# Minibinder variants against a redoxin domain-containing protein

The target is a redoxin domain-containing protein from Mucilaginibacter.

Target sequence: MMKKLILFFCLIIAAGCSQAQEPTAIPPYKILKTDSTWATPANLKHRRTLLIYFSPDCPHCQHLTNEMKKVMKQFGDTQILMITWSNNYDIRAIKAFVKDYGLAKYPNITIGTEGYTYLVQKYFKIETTPYIAVYDSKSQLVQSFRKAPDIDDIVKAVKAADSKKS

Starting binder: MSKEEIEEKIKKLEKVEKKLQNVTDELLEILEELKNDGEMVAKIDEALAKTADAIAAVEEMIQKLKQ

Folding the sequences together gives this model.
């Protein structure tokens, strides 16, 4: 009976409660950017990544984008990856979004469409936008949000990435 | 080629695209089942990436035919 059995049972329960639905690895995305070039995980640096699945016409996504701009410096050396879908890789709506929200001035933002692959959408089983996933510098999932949280919650998750691995 | 022939080829490519999307679904099912096996996760991610490449190529073919 003893302490070993109790510890083993507790460890199994704890392991079963964490990471329940989402893969820990960043999805193997393929997106077409506004300059008509492709981006995949091979383009990532060994840095934290903030992944945002969005739609240009989604009001919650638009609000999140404006909130992100206000706190951009707090993200530090974090890669921001903004992914949407579009018919036939049409990038016109993404170009307009980049212009309307002044995103071209942020070199840490990569933004594009996965077209009709729906790989990222299916990978996370996304039902509503925005969806947010925070990855550490080893591209391991730290935290996700299925709805736009308060921007400070995202900043906290990004700042906490890598600190637990030290 | 005539307009009718172009439309027929586009419809065939759209069917191929849907089949590739189904492959993505099945690979993601397998990923969920094997998520604790790091080597198998890496191989499934490679298969997912190659499936996405195939979908992108089919979409490019459809776009060229619509021109």
């Amino acid at each position: 009976m003893m302490k070993k059995l109790i510890l083993f049972f507790c460890l199994i329960i704890a392991a079963g409660c964490s990471q329940a639905q989402e893969p820990t690895a960043i999805p193997p995305y393929k997106i077409l950017k506004t300059d008509s070039t492709w981006a995949t995980p091979a383009n990532l640096k060994h840095r934290r990544t903030l992944l945002i699945y969005f739609s240009p016409d989604c009001p919650h996504c638009q609000h999140l984008t404006n909130e992100m701009k206000k706190v951009m410096k707090q993200f530090g050396d974090t890669q921001i990856l903004m992914i949407t879908w579009s018919n036939n890789y049409d990038i016109r709506a993404i170009k307009a979004f980049v212009k309307d929200y002044g995103l071209a001035k942020y070199p840490n933002i990569t933004i594009g469409t996965e077209g009709y692959t729906y790989l990222v959408q299916k990978y996370f089983k996304i039902e509503t936008t925005p969806y947010i996933a925070v990855y550490d510098s080893k591209s391991q999932l730290v935290q996700s949000f299925r709805k736009a949280p308060d921007i400070d919650d995202i900043v906290k998750a990004v700042k906490a990435a890598d600190s637990k691995k030290s | 080629m005539s307009k009718e022939e172009i439309e027929e080829k586009i419809k065939k490519l759209e069917k191929v695209e849907k089949k590739l999307q189904n492959v993505t679904d099945e690979l993601l099912e397998i990923l969920e089942e094997l998520k604790n096996d790091g080597e198998m996760v890496a191989k499934i991610d490679e298969a997912l990436a190659k499936t996405a490449d195939a979908i992108a190529a089919v979409e490019e073919m459809i776009q060229k035919l619509k021109q």

All structures and binding outcomes here are computed predictions, and nothing has been measured.

Trial 1. We begin with L28P, I55K and A56P, which come out far behind the starting design, our baseline, in the prediction. Originally, Leu28 on the binder's first helix rests against target Lys122 and Tyr123. On its second helix, Ile55 meets target Thr117, and Ala56 meets target Lys30, Trp38 and Tyr89. The variant cannot be placed reliably, plausibly because proline disrupts both helices.

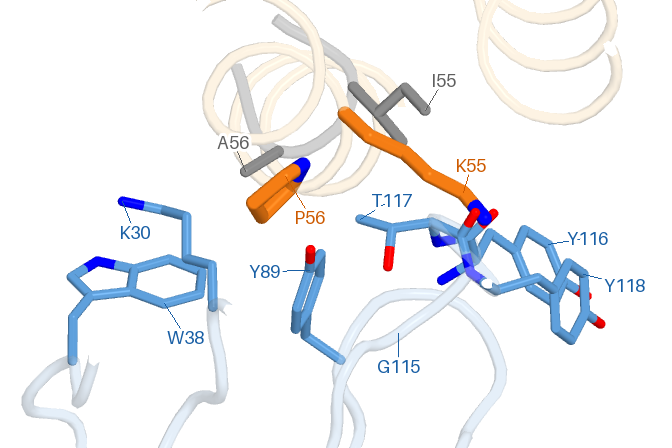
A56P and I55K overlaid on the baseline pose near target Trp38, Tyr89 and Thr117, with old side chains gray, new ones orange and target residues blue. Here and below, any dashes link polar atoms that lie close in one sampled model; the description keeps to bonds found in a majority of the models.

Trial 2. L28W, A52E and Q63E score far below the baseline. Binder Ala52 normally sits against target Thr117, and binder Gln63 against target Asn88. No dependable pose emerges, so crowding by the larger tryptophan or the glutamate at 52 is only an inference.

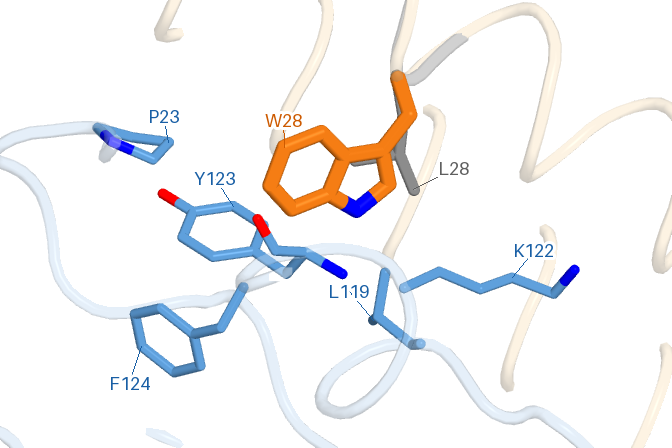
L28W overlaid on the baseline pose near target Leu119, Lys122 and Tyr123.

Trial 3. E59N alone comes out behind. Binder Glu59 hydrogen-bonds to the backbone of target Asn88 and touches target Tyr89 and Tyr116. The shorter asparagine may not reach that backbone, although its placement is uncertain.

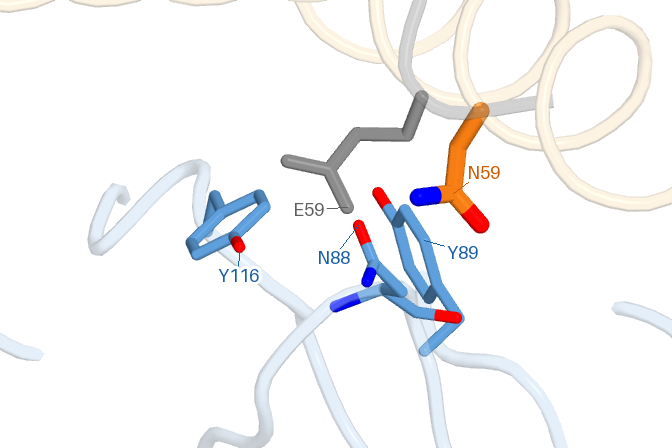
E59N with target Asn88, Tyr89 and Tyr116.

Trial 4. With L28F, A52T and D53E, the design scores below the baseline. All three side chains grow, including binder Asp53, which forms a salt bridge with target Lys30. They may overfill a close fit, but there is no trustworthy pose to confirm it.

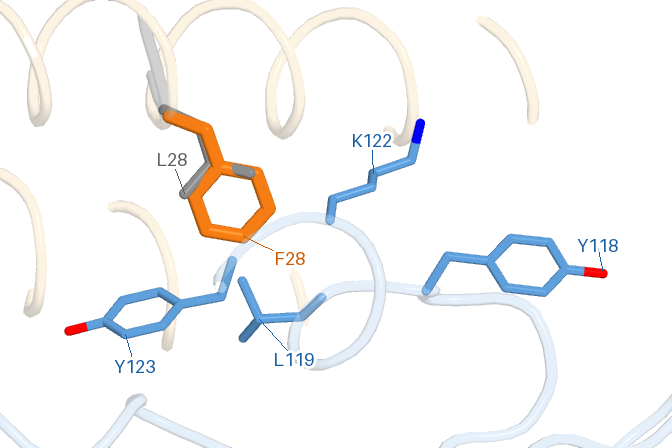
L28F overlaid on the baseline pose near target Lys122 and Tyr123.

Trial 5. E17K, A56I and E59N come out behind in the prediction. Lysine reverses the charge of binder Glu17, which lies against target Tyr116, and the new contacts are unresolved. Since E59N already loses on its own, we learn little about its companions.

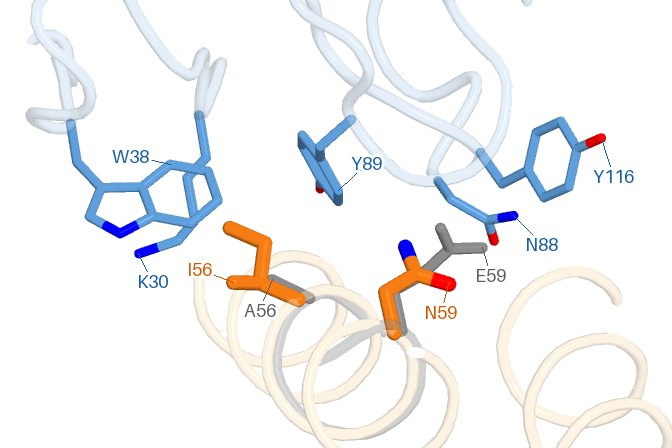
E59N and A56I overlaid on the baseline pose near target Trp38, Asn88 and Tyr89.

Trial 6. A56I and E59D score above the baseline. Binder Ile56 keeps alanine's partners and also reaches target Thr117, while binder Thr24 picks up target Lys122. Binder Asp59 retains only target Tyr116, giving up the backbone hydrogen bond. Fuller hydrophobic packing may outweigh that loss, though neither mutation is tested alone. Both carry forward into the new baseline.

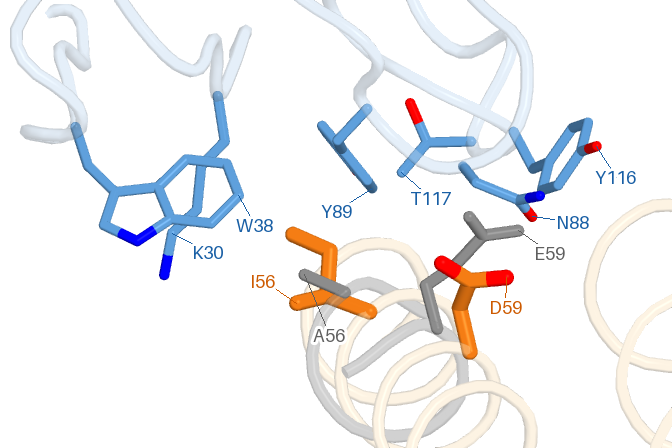
A56I and E59D with target Trp38, Tyr89, Tyr116 and Thr117.

Trial 7. D25W and A49V come out far behind. Tryptophan removes the charge that pairs binder Asp25 with target Lys122, and valine adds bulk where binder Ala49 just grazes target Pro28 and Leu119. Either could explain why the binder finds no clear position.

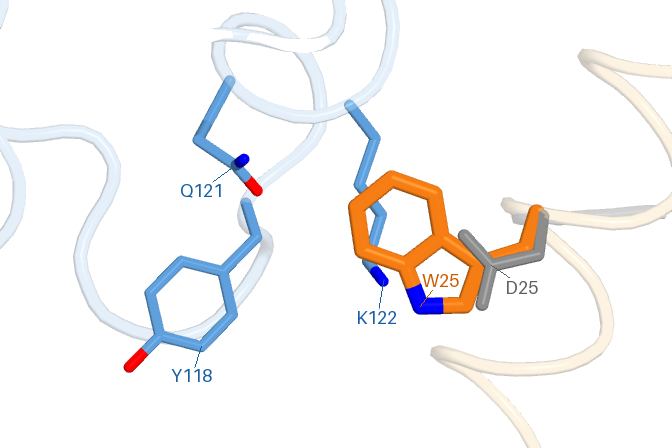
D25W overlaid on the baseline pose near target Tyr118, Gln121 and Lys122.

Trial 8. Next come D25T, E32D and I56Y, which score far below the baseline. The pose is uncertain, but threonine cannot keep the salt bridge to target Lys122, and tyrosine may be too large for isoleucine's place. Binder Glu32 has no lasting contact to lose.

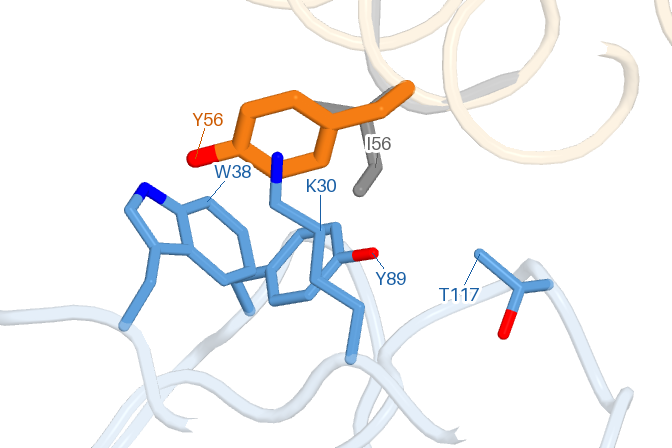
I56Y overlaid on the baseline pose near target Lys30, Trp38 and Tyr89.

Trial 9. Q21F, T24E and L28F come out about level with the baseline, which stays. The binder, however, sits differently. Its residue 21 trades a hydrogen bond to the backbone of target Tyr116 for contact with target Pro28 and Lys30. Binder Glu24 also meets that lysine, and binder Phe28 moves to target Leu32, Trp38 and Tyr89. Similar outcomes can hide different interfaces.

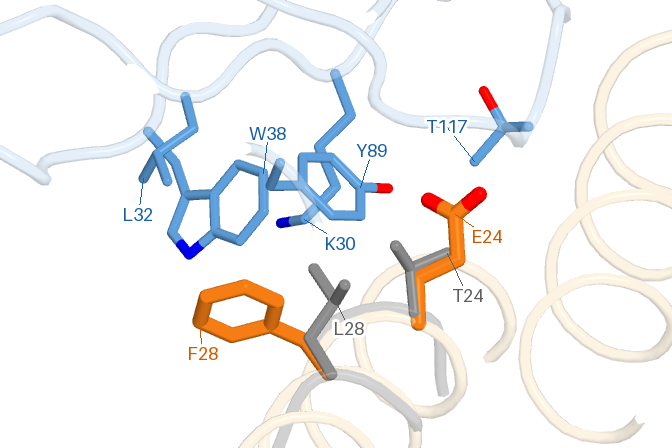
L28F and T24E near target Lys30, Leu32, Trp38 and Tyr89, with the old binder overlaid on the new pose.

Trial 10. The prediction puts E17F, L28W and L48V far behind. Binder Leu48 normally leans on target Pro28. Valine may fall short of it while tryptophan crowds the first helix's contacts, but the variant's placement is too doubtful to tell.

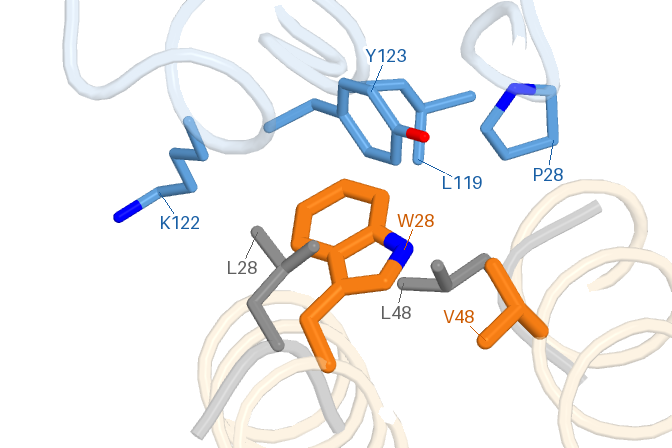
L28W and L48V with target Pro28, Leu119, Lys122 and Tyr123.

Trial 11. Q21D and D45Y score below the baseline. Binder Tyr45 keeps aspartate's contact with target Pro28, adds target Ala25 and hydrogen-bonds to target Tyr123. Binder Asp21 forms a salt bridge with target Lys122 but abandons target Tyr118 and the Tyr116 backbone. The contacts gained in trial 6 also disappear, so the losses may outweigh the additions.

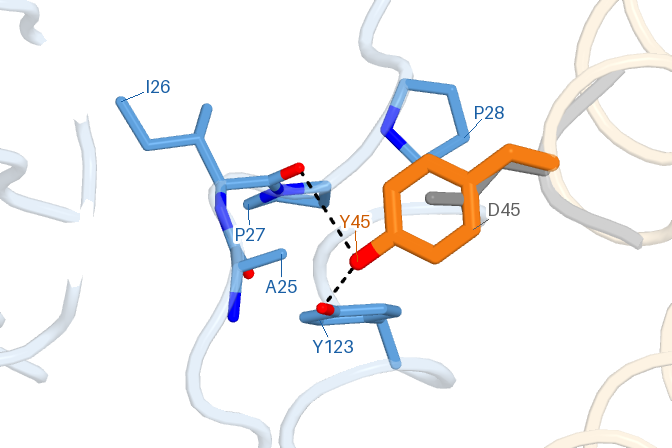
D45Y with target Ala25, Pro28 and Tyr123.

Trial 12. L28S, L48F and Q63Y come out far behind. Serine strips away hydrophobic surface, phenylalanine adds bulk beside target Pro28, and tyrosine replaces a glutamine that hydrogen-bonds to target Asn88. With no reliable pose, we cannot separate these effects.

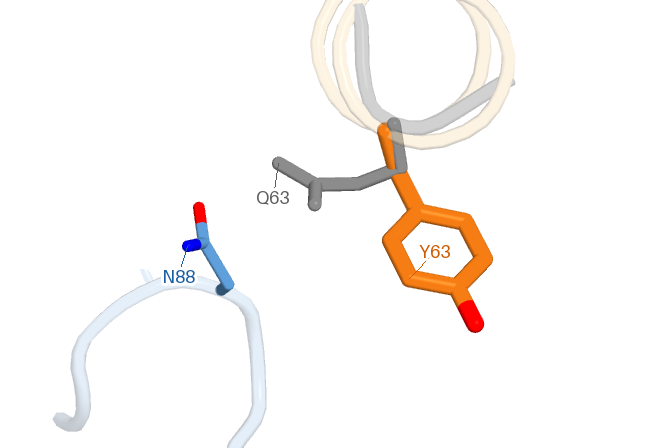
Q63Y overlaid on the baseline pose near target Asn88.

Trial 13. Together, L28Y and L48T score far below the baseline. Both binder leucines become more polar and change shape, and the arrangement is again unresolved. Leucine probably fits better against target Tyr123 and Pro28.

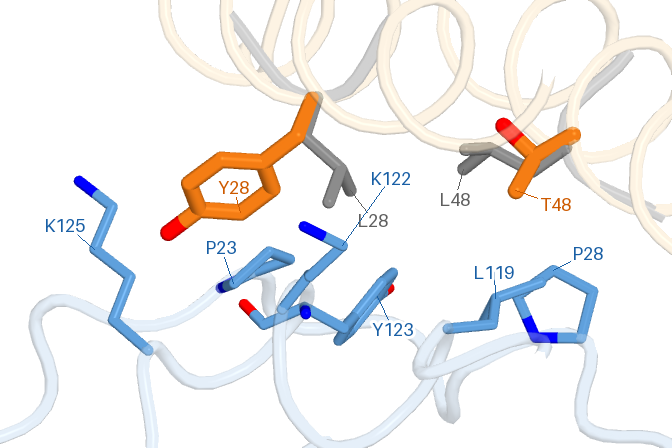
L28Y and L48T overlaid on the baseline pose near target Pro28, Lys122 and Tyr123.

Trial 14. E17R by itself comes out far behind in the prediction. It reverses the charge beside target Tyr116 and leaves no convincing pose. That contact alone does not explain so large a drop.

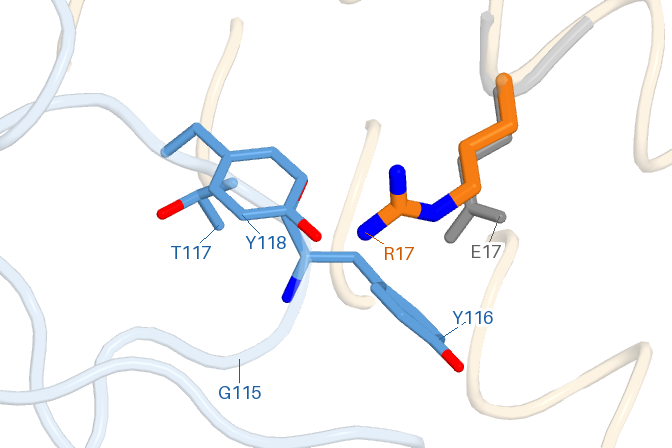
E17R overlaid on the baseline pose near target Tyr116 and Tyr118.

Trial 15. E17R, D45F and D59N score above the baseline, and all three carry forward. Binder Phe45 extends from target Pro28 to Ala25, Pro27 and Tyr123, a largely nonpolar patch suited to an aromatic ring. Binder Arg17 and Asn59 stay against target Tyr116, while the contacts gained in trial 6 lapse. Phenylalanine is a plausible contributor, but it is not isolated. Notice that a mutation that loses badly alone can belong to a winning combination.

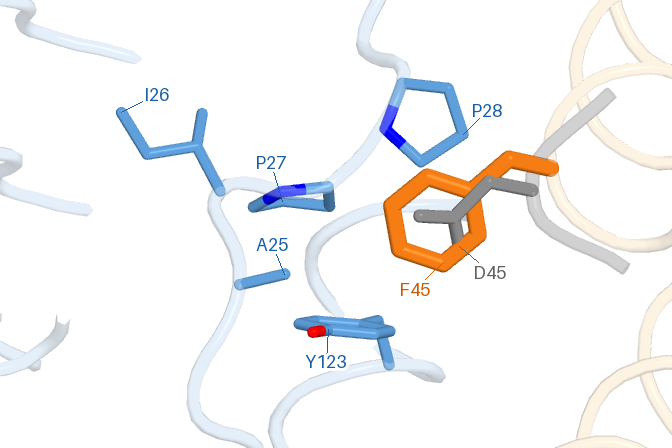
D45F with target Ala25, Pro27, Pro28 and Tyr123.

Trial 16. R17M, T24D and D53E come out far behind this new baseline. Aspartate brings charge to where binder Thr24 touches target Leu119, and glutamate lengthens the partner of target Lys30. Either might hurt, but the new contacts cannot be established.

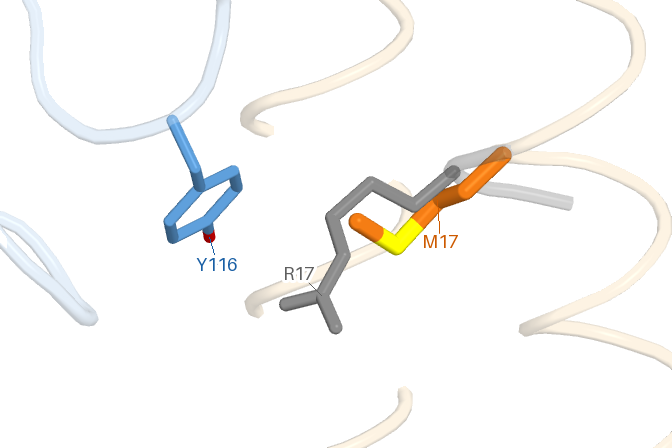
R17M with target Tyr116.

Trial 17. A49W and D53W score far below the baseline. Binder Trp49 reaches target Lys30 and Thr40, binder Trp53 meets target Lys30 and Trp38, and the contacts from trial 6 return. The salt bridge to that lysine is gone, however, and the extra packing apparently fails to offset the lost charge or added bulk.

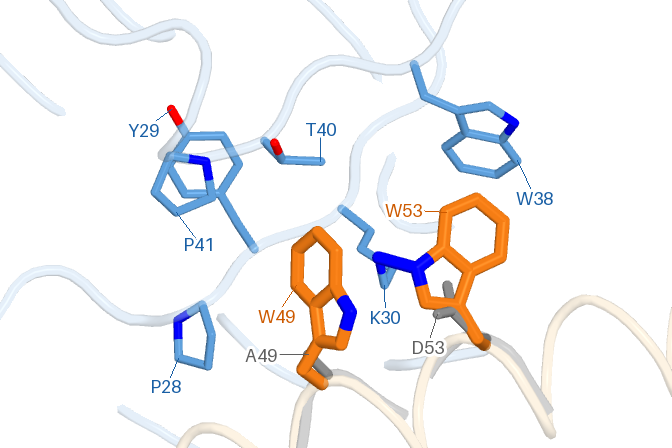
A49W and D53W with target Lys30, Trp38 and Thr40.

Trial 18. With T24G, L31I and K35Y, the design falls far behind. Binder Gly24 loses target Leu119, and binder Ile31 loses target Tyr123. Tyr35, in the binder's loop, only brushes target Pro23 and Thr24. A new salt bridge from binder Glu32 to target Lys125 seems unable to replace the missing packing.

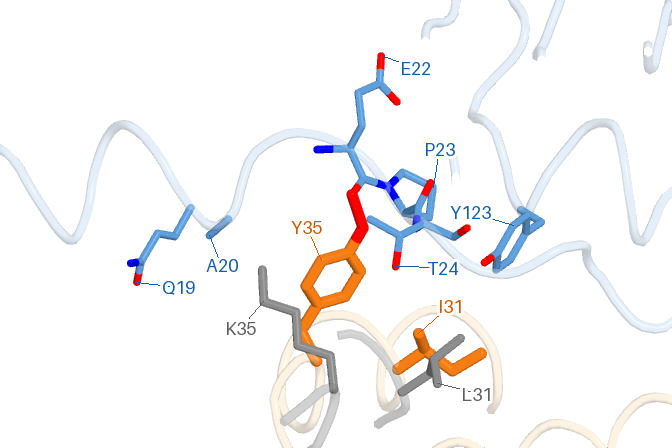
K35Y and L31I with target Pro23, Thr24 and Tyr123.

Trial 19. A49G alone comes out ahead in the prediction and is kept. Binder Ala49 only skims target Pro28, and glycine makes no persistent contact, while binder Ile56 regains target Thr117. Removing the methyl group may let the second helix settle more snugly.

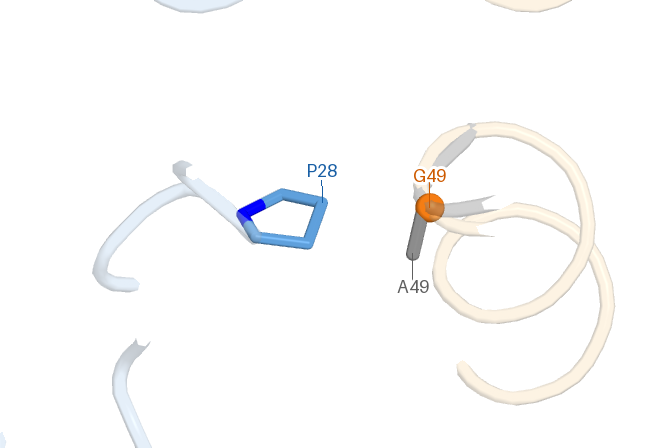
A49G with target Pro28.

The best design overall is that of trial 19. It carries E17R, D45F, A49G, A56I and E59N, scores far above the start, and has a confidently predicted interface.

Final binder: MSKEEIEEKIKKLEKVRKKLQNVTDELLEILEELKNDGEMVAKIFEALGKTADAIIAVNEMIQKLKQ

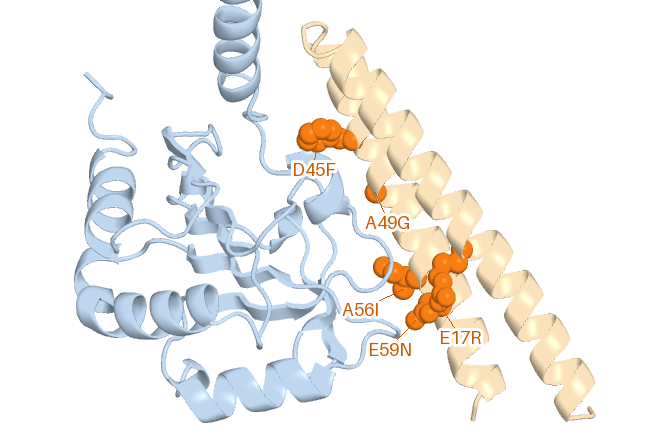
The whole final complex, with the target pale blue, the binder pale orange and side chains that differ from the start as orange spheres.

So what does this target want? On the binder's first helix, the predictions favor Gln21 to hydrogen-bond with the backbone of target Tyr116, and Thr24 and acidic Asp25 beside target Lys122. Leucines at binder positions 28 and 31 cover target Tyr123.

On the second helix, they favor an aromatic Phe45 and an aliphatic Leu48 around target Pro28, very little bulk at 49, and Asp53 paired with target Lys30. Binder Ala52, Ile55 and Ile56 supply nonpolar packing around target Thr117, and binder Gln63 hydrogen-bonds to target Asn88. Binder positions 17 and 59 both meet target Tyr116, but their final residues succeed only in combination with other mutations.

The predictions argue against helix prolines, replacing the interface leucines, enlarging binder position 49 and sacrificing either salt bridge, although these warnings come from mutations tried in groups. Added contacts alone do not guarantee better predicted binding.